# A helical minibinder against MoaE, one mutation at a time

Our starting design was an 88-residue minibinder that rested its first and third helices against MoaE, a molybdenum cofactor biosynthesis protein from Actinomycetes. Every structure and binding outcome here was predicted by computation, and none came from an assay.

The target sequence: MIRTALTERPLDVAAHVAELDDPRSGAVATFVGRVRDHDPGVTGEVVGLDYSAHPDAADVLRTIAEQHATRDDVLGLVVSHRVGTLAVGDVAIVAAVSTAHRAEAFTVCRELVEHVKAELPVWKRELLADGSHVWVGSA

The starting design: MMEEKIELYTEAAKELVKRLKEKGQENLSAEKILEIFDKKAEKVQKENGDSEEERKEYKRLMEFIFVWVMKREGFNKKTVEAIEKLLQ

The predicted pose of the binder on its target:
């Protein structure tokens, strides 16, 4: 089972875990990435954050997820990335991976998230209190 | 809008990467590749009619898109890493 999404809607962490309901699953590992109020590469007060996506981003996310979902021991994999304007504390990404045993769940979840952060064409711009914008990197 | 800028910058980055490969210039230093990128970026932004303020802001986005395109097109990994370090 594999599900991916790019969405402007708030992400539901518990719903992602609930989708991984294979009775063979002894473990689910979850990553939750949230918008922080501090970025060491930025000076000034952060008042918001925009995620902008390349038009191909949904297809890229699916391709990345498929590479990890076809690994041995993966029973299910769900990953969503939020786009648009987010506030501090909003969930930007949820990844969840189900396997028979915990070691594989953590390993695949970590590698999936690192792969997404390295290659997903979603970029973030911090909105500062003085009205300026700063592009700070990939998601 | 933003999507149109991202598409424009992606196309420019693809053209540059293709040209570097065709000319056998993948082995240039990271500094030299960025110099070539800077000239291309400036030309693209001026042709698009970007204001000085827009050029300063969106130059950073163009850098991130260029790195993404290099990775997708299979550019030399050590060169990409060196470019990422210079862009910090």
């Amino acid at each position: 089972m594999i599900r991916t999404a790019l969405t402007e809607r708030p992400l539901d962490v518990a719903a992602h875990v609930a989708e991984l309901d294979d009775p063979r699953s002894g473990a689910v590992a979850t990553f939750v990435g949230r918008v922080r109020d501090h970025d060491p590469g930025v000076t000034g007060e952060v008042v918001g954050l925009d995620y902008s996506a390349h038009p191909d981003a949904a297809d890229v996310l699916r391709t990345i997820a498929e590479q990890h979902a076809t690994r041995d021991d993966v029973l299910g994999l769900v990953v969503s990335h939020r786009v648009g304007t987010l506030a501090v504390g909003d969930v930007a990404i949820v990844a969840a991976v189900s396997t028979a045993h915990r070691a594989e769940a953590f390993t695949v979840c970590r590698e999936l998230v690192e792969h997404v952060k390295a290659e997903l064409p979603v970029w973030k711009r911090e909105l500062l209190a003085d009205g300026s914008h700063v592009w700070v990197g990939s998601a | 809008m933003m999507e149109e800028k991202i598409e424009l910058y992606t196309e420019a980055a693809k053209e540059l990467v293709k040209r570097l490969k065709e000319k056998g210039q993948e082995n240039l230093s990271a500094e030299k590749i960025l110099e070539i990128f800077d000239k291309k970026a400036e030309k693209v932004q001026k042709e698009n009619g970007d204001s000085e303020e827009e050029r300063k802001e969106y130059k950073r986005l163009m850098e991130f898109i260029f790195v993404w395109v290099m990775k997708r097109e299979g550019f030399n990994k050590k060169t990409v890493e060196a470019i990422e370090k210079l862009l910090q």

The binder's first helix lay across the target's Ser52, His54 and Pro55, and reached Trp123 and Trp135, both on strands. Its third helix covered those tryptophans, with Glu57 making polar contacts at one end and Trp68 and Lys71 hydrogen bonding to target backbone at the other. A script chose the mutations, making each in the best design so far.

## Leu61Met

Let's begin in the third helix, where the binder's Leu61 rested against the target's Trp123 and Trp135. With Leu61Met, the predicted consequence was much weaker binding. Methionine kept only Trp135, and the binder's Ile6 also lost Trp123. The unbranched chain probably filled the space between the rings less well.

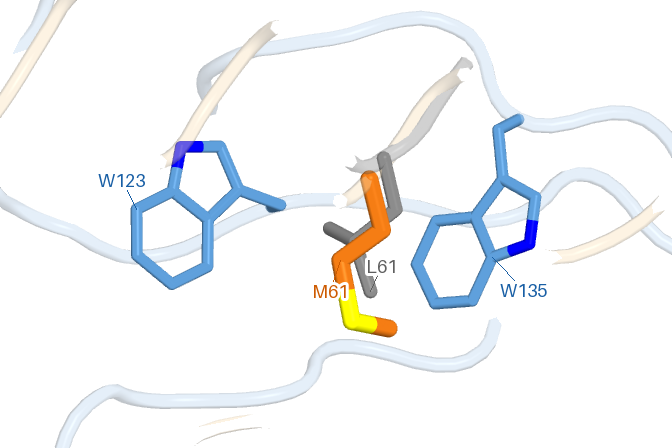
Leu61Met beside Trp123 and Trp135, with the old side chain gray, the new one orange and target residues blue. In every panel, a dashed line is a polar contact in that particular model; the text follows the consensus of the predictions, so the two can differ.

## Leu61Trp

Next, the same leucine between the target's tryptophans became a tryptophan itself. Here's how that came out: the mutant was predicted to bind worse. The new ring touched both tryptophans and the target's Ser52, but the binder's Met2, Ile6 and Glu7 lost contacts. Its bulk may have nudged the first helix away.

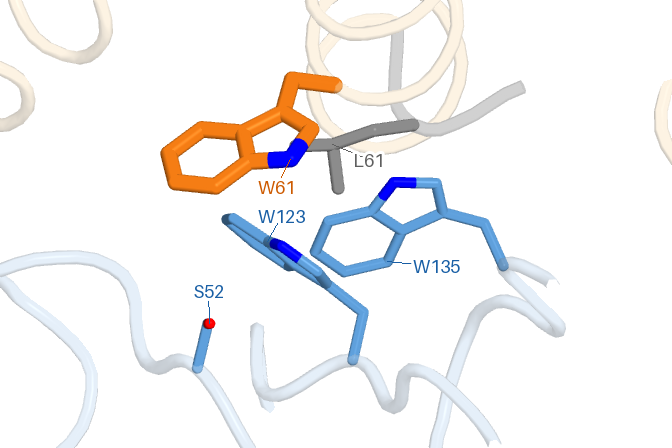
Leu61Trp with the target's Ser52, Trp123 and Trp135.

## Arg60Leu

Next door, the binder's Arg60 lay against the target's Trp135. The Arg60Leu mutant showed improved predicted binding and became the best design so far. Leucine only grazed Trp135, so the contacts don't explain the gain. Perhaps it helped to remove a flexible, charged chain from the edge of a hydrophobic patch.

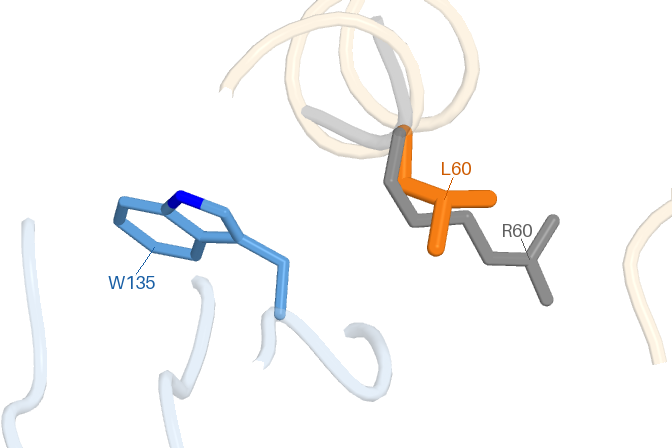
Arg60Leu with the target's Trp135.

## Arg72Trp

Farther along, the binder's Arg72 just brushed the target's Val60, on a helix. When Arg72Trp went ahead, the best design so far remained the better predicted binder. Yet tryptophan reached the target's Val60, Thr63 and Glu119. The added contact doesn't account for the loss, though a bulky ring may sit awkwardly at this rim.

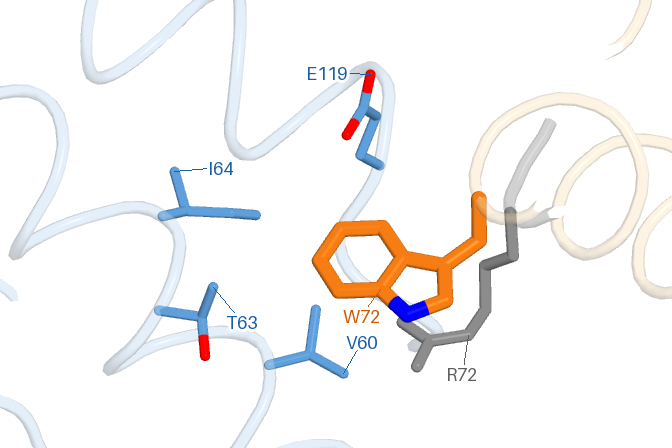
Arg72Trp with the target's Val60, Thr63, Ile64 and Glu119.

## Arg72Lys

The same arginine, at the fringe of the target's Val60, was then changed to lysine. With that mutation, the binder was expected to bind about equally well. Lysine kept the positive charge but made no lasting target contact, suggesting that arginine's light touch contributed little. Arginine stayed.

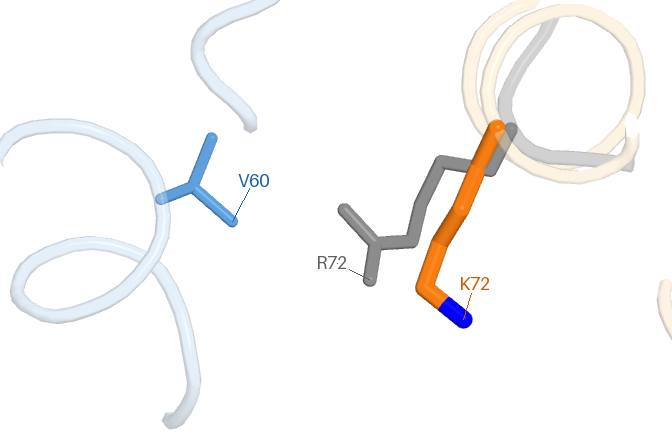
Arg72Lys with the target's Val60.

## Phe64Asp

The binder's Phe64 spread across the target's Trp123, Trp135, Val136 and Gly137. For Phe64Asp, the prediction was that binding worsened sharply. Aspartate gained a hydrogen bond to the backbone of the target's Ser138 but gave up Trp135 and Val136. Holding a charge against this largely nonpolar surface probably cost more than that bond repaid.

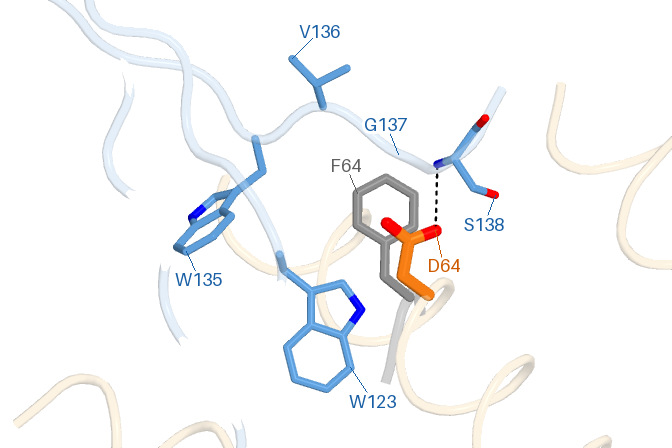
Phe64Asp with the target's Trp123, Trp135, Val136, Gly137 and Ser138.

## Met2Glu

Over in the first helix, the binder's Met2, which leaned on the target's Trp135, became glutamate. So what happened? The mutant was predicted to bind worse. Glutamate left the ring and formed a salt bridge with the target's Arg125. An exposed ion pair, competing with water, was apparently a poor trade for covering tryptophan.

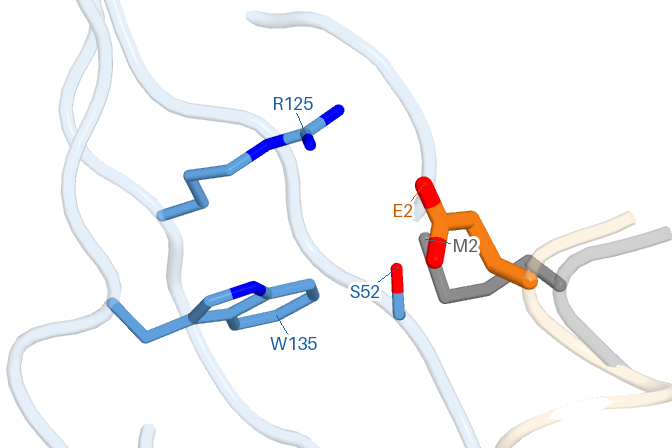
Met2Glu with the target's Ser52, Arg125 and Trp135.

## Glu3Leu

The binder's neighboring Glu3 touched the target's Pro55, in a loop. The Glu3Leu mutant showed essentially unchanged predicted binding and was not kept. Leucine touched the same proline, which suggests that the carbons of either side chain could serve and that the charge mattered little.

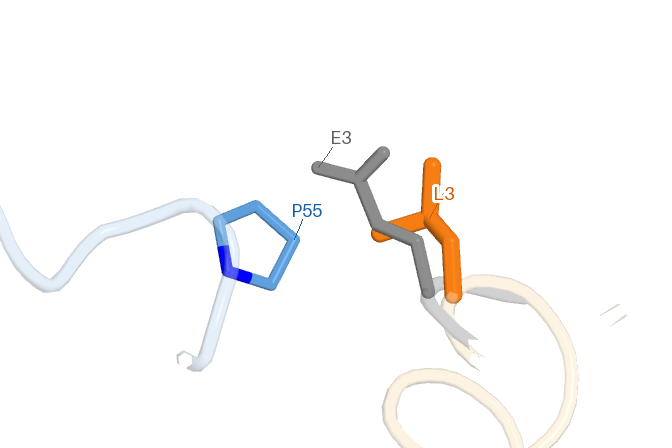
Glu3Leu with the target's Pro55.

## Phe64Asn

We returned to the binder's Phe64, whose ring spanned the target's tryptophans, Val136 and Gly137. When Phe64Asn went ahead, it roughly matched the best design so far in predicted binding, without replacing it. Asparagine kept Trp123 and Gly137 and hydrogen bonded to the Val136 backbone, while the binder's Leu60 gained contact with Val136. Since asparagine is close to aspartate in size, charge looks like the earlier problem.

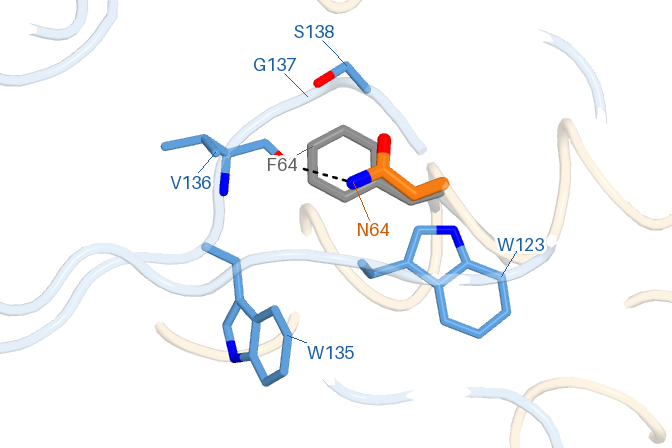
Phe64Asn with the target's Trp123, Trp135, Val136, Gly137 and Ser138.

## Leu61Ile

The binder's Leu61, bridging the target's Trp123 and Trp135, was now swapped for its isomer. With isoleucine, the binder was expected to bind far worse. It lost Trp123, and the binder's Met2, Glu7 and Thr10 lost contacts too. After methionine, tryptophan and isoleucine, the likely lesson was that this spot needed leucine's particular shape.

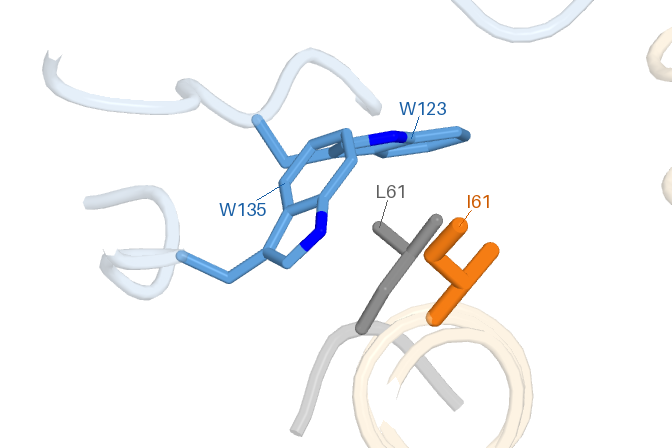
Leu61Ile with the target's Trp123 and Trp135.

## Met2Ile

Isoleucine was also tried in place of the binder's Met2, against the target's Trp135. The predicted consequence of Met2Ile was that binding held, and methionine stayed. Isoleucine preserved the Trp135 contact, although the binder's Glu3 slipped off the target's Pro55. A similarly sized hydrophobic group seemed sufficient.

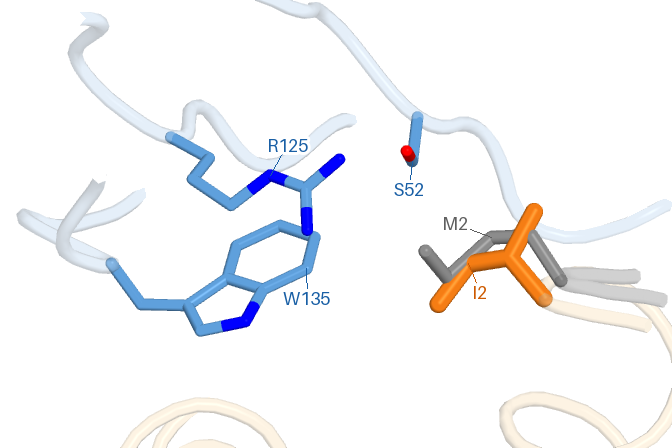
Met2Ile with the target's Ser52, Arg125 and Trp135.

## Ile65Leu

The binder's Ile65, in the third helix, pressed against the target's Trp123. Here's the story with Ile65Leu: it was predicted to bind much worse. Leucine still touched Trp123, but the binder's Ile6 lost that ring, and its Glu3 and Glu7 lost the target's Pro55. Moving the side chain's branch may have disturbed how the helices sat together.

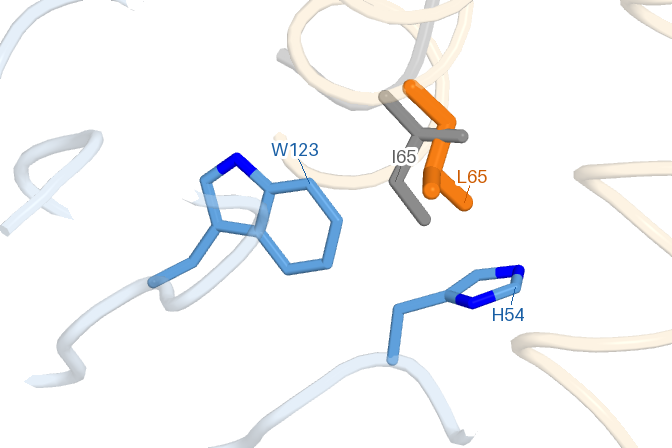
Ile65Leu with the target's His54 and Trp123.

## Met2Phe

Then the binder's Met2, on the target's Trp135, became phenylalanine. The Met2Phe mutant showed reduced predicted binding. The ring kept Trp135 and added the target's Ser52, but the binder's Ile6, Glu7 and Thr10 all lost contacts. A larger, stiffer group probably shifted the first helix.

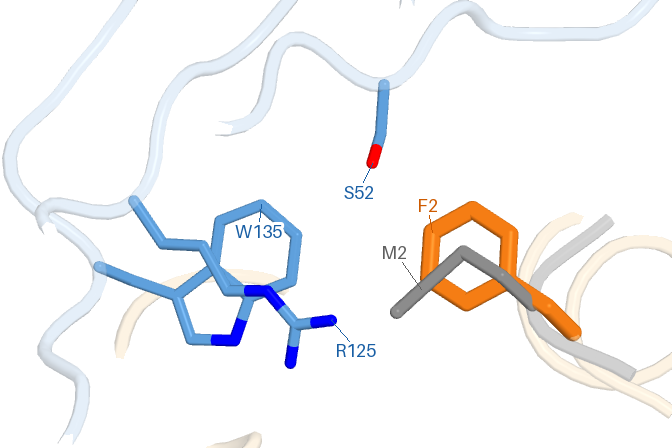
Met2Phe with the target's Ser52, Arg125 and Trp135.

## Glu57Ile

The binder's Glu57 formed a salt bridge with the target's Arg125 and a hydrogen bond with its His133. When Glu57Ile went ahead, the best design so far kept its lead in predicted binding. Isoleucine only skimmed the target's His133 and Trp135, and the binder's Thr10 lost its hydrogen bond to the target's His54. A branched hydrophobic group may suit this polar edge poorly.

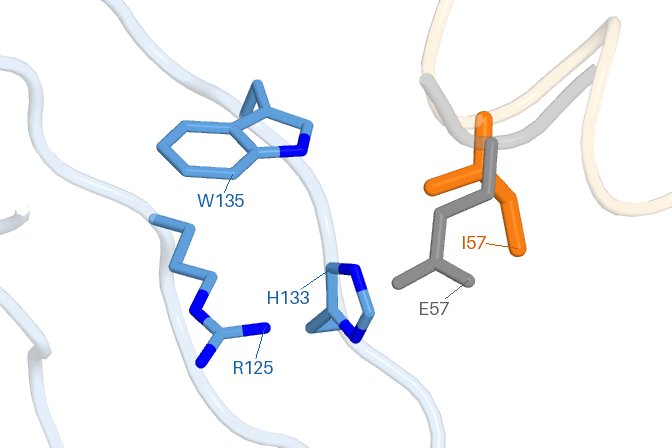
Glu57Ile with the target's Arg125, His133 and Trp135.

## Glu57Ser

That same glutamate, paired with the target's Arg125 and His133, next became serine. With this mutation, the binder was expected to bind about as well, and glutamate stayed. Serine also gave up the polar bonds, while the binder's Tyr58 gained contact with His133. So the salt bridge looked dispensable, and its loss alone couldn't explain the isoleucine result.

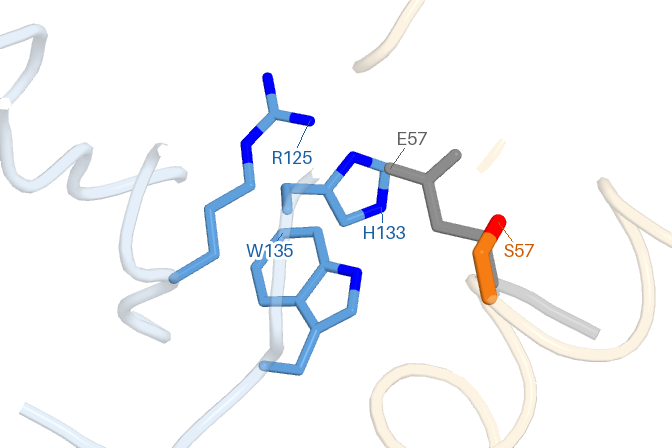
Glu57Ser with the target's Arg125, His133 and Trp135.

## Ile6Gln

In the first helix, the binder's Ile6 nestled against the target's His54 and Trp123. For Ile6Gln, the predicted consequence was a steep drop in binding. Glutamine kept both neighbors and hydrogen bonded to the backbone of the target's Ala53, but the binder's Glu7, Thr10 and Phe64 lost contacts. A polar amide was probably a poor fit among these rings.

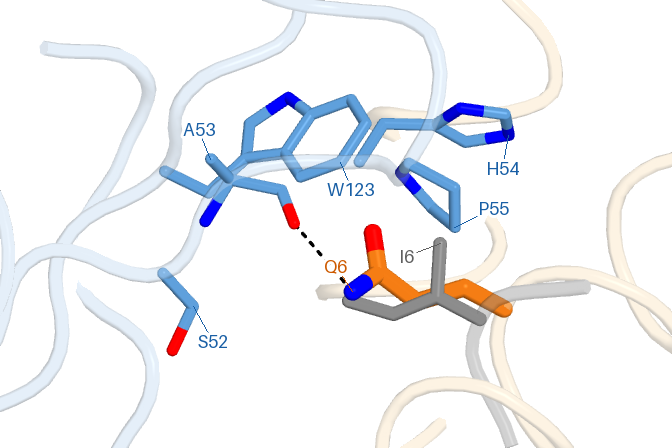
Ile6Gln with the target's Ser52, Ala53, His54, Pro55 and Trp123.

## Ile6Lys

Lysine then took the place of the binder's Ile6 beside the target's His54 and Trp123. And the result? The mutant was predicted to bind far worse. Lysine left both rings, touching the target's Ala53 and Pro55 and hydrogen bonding to Ser52 and the Ala53 backbone. As with glutamine, new hydrogen bonds apparently couldn't replace a compact hydrophobic fit.

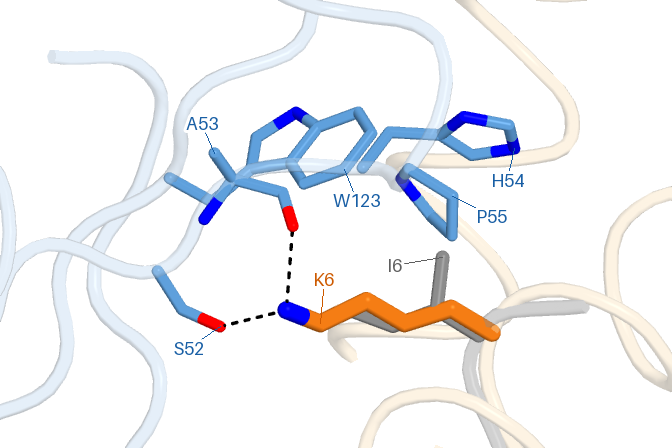
Ile6Lys with the target's Ser52, Ala53, His54, Pro55 and Trp123.

## Phe64Met

The binder's Phe64, covering the target's Trp123, Trp135, Val136 and Gly137, now became methionine. The Phe64Met mutant showed improved predicted binding and became the best design so far. Methionine touched only Trp123 and Val136, but the binder's Leu60 now settled against Trp135 and Val136. A flexible, uncharged chain may have left that leucine room while preserving more hydrophobic contact than asparagine could.

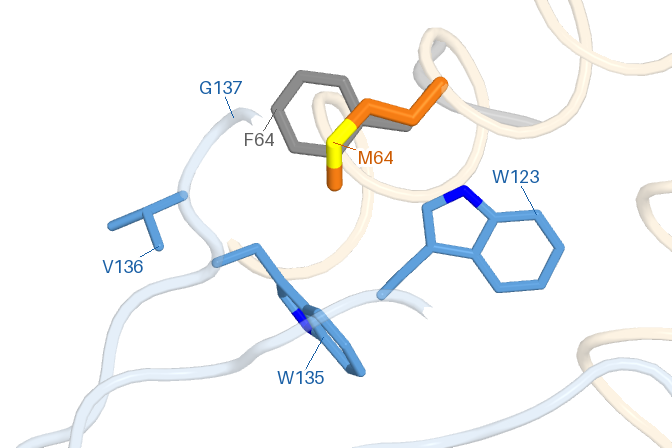
Phe64Met with the target's Trp123, Trp135, Val136 and Gly137.

## Leu60Ile

With Met64 in place, the binder's Leu60 lay against the target's Trp135 and Val136. When Leu60Ile went ahead, the best design so far remained much the better predicted binder. Isoleucine kept Trp135 but lost Val136, while the binder's Met64 picked up Trp135. Branching nearer the backbone probably shortened its reach and suited the helix less well.

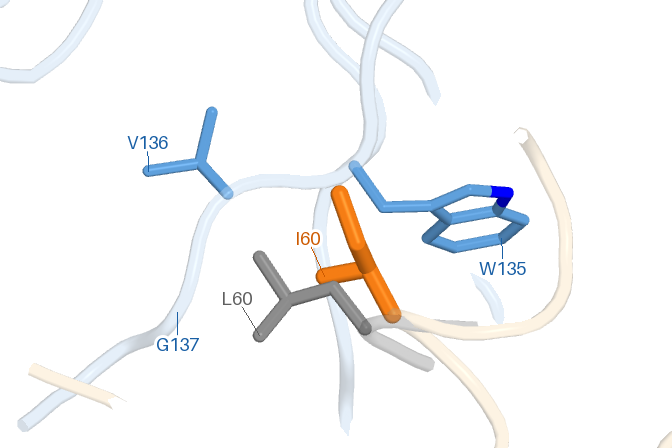
Leu60Ile with the target's Trp135, Val136 and Gly137.

## Arg60Leu and Phe64Met together

The best design overall carried Arg60Leu and Phe64Met. It was predicted to bind far better than the starting design, with a confidently modelled interface.

The final sequence: MMEEKIELYTEAAKELVKRLKEKGQENLSAEKILEIFDKKAEKVQKENGDSEEERKEYKLLMEMIFVWVMKREGFNKKTVEAIEKLLQ

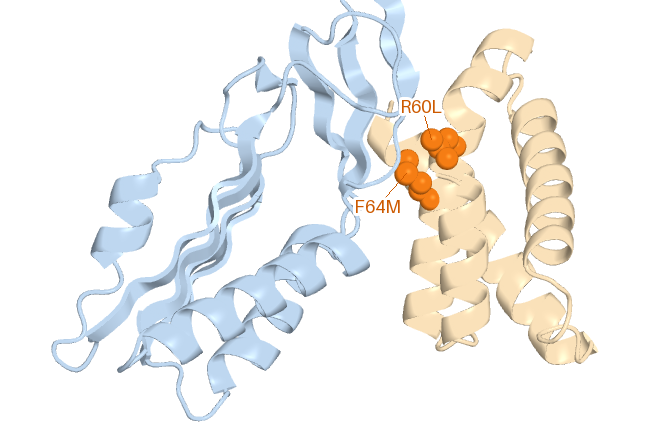
The whole final complex, with the target pale blue, the binder pale orange and the side chains at Arg60Leu and Phe64Met as orange spheres.

So what does this target want? The predictions favored closely fitted aliphatic side chains around its Trp123, Trp135 and Val136: the binder's Ile6, Leu60, Leu61 and Ile65. Shape mattered, since swapping leucine and isoleucine at 60, 61 or 65 was very costly. At binder position 64, methionine did best, with phenylalanine and neutral asparagine behind it. Position 2 favored a medium-sized hydrophobic residue on Trp135.

The binder's rim was more forgiving in the predictions, accepting glutamate or leucine at 3, glutamate or serine at 57, and arginine or lysine at 72. Its Glu7, Thr10, Tyr58, Trp68 and Lys71 also contacted the target but were never mutated, so their importance went untested.

Finally, the predictions favored avoiding polar side chains at binder position 6, negative charge at 2 or 64, isoleucine at 57, and bulky rings at 2, 61 or 72. An extra hydrogen bond or salt bridge was no guarantee of a gain, and the better modelled binders kept both helices seated against the target's tryptophans and its His54–Pro55 loop.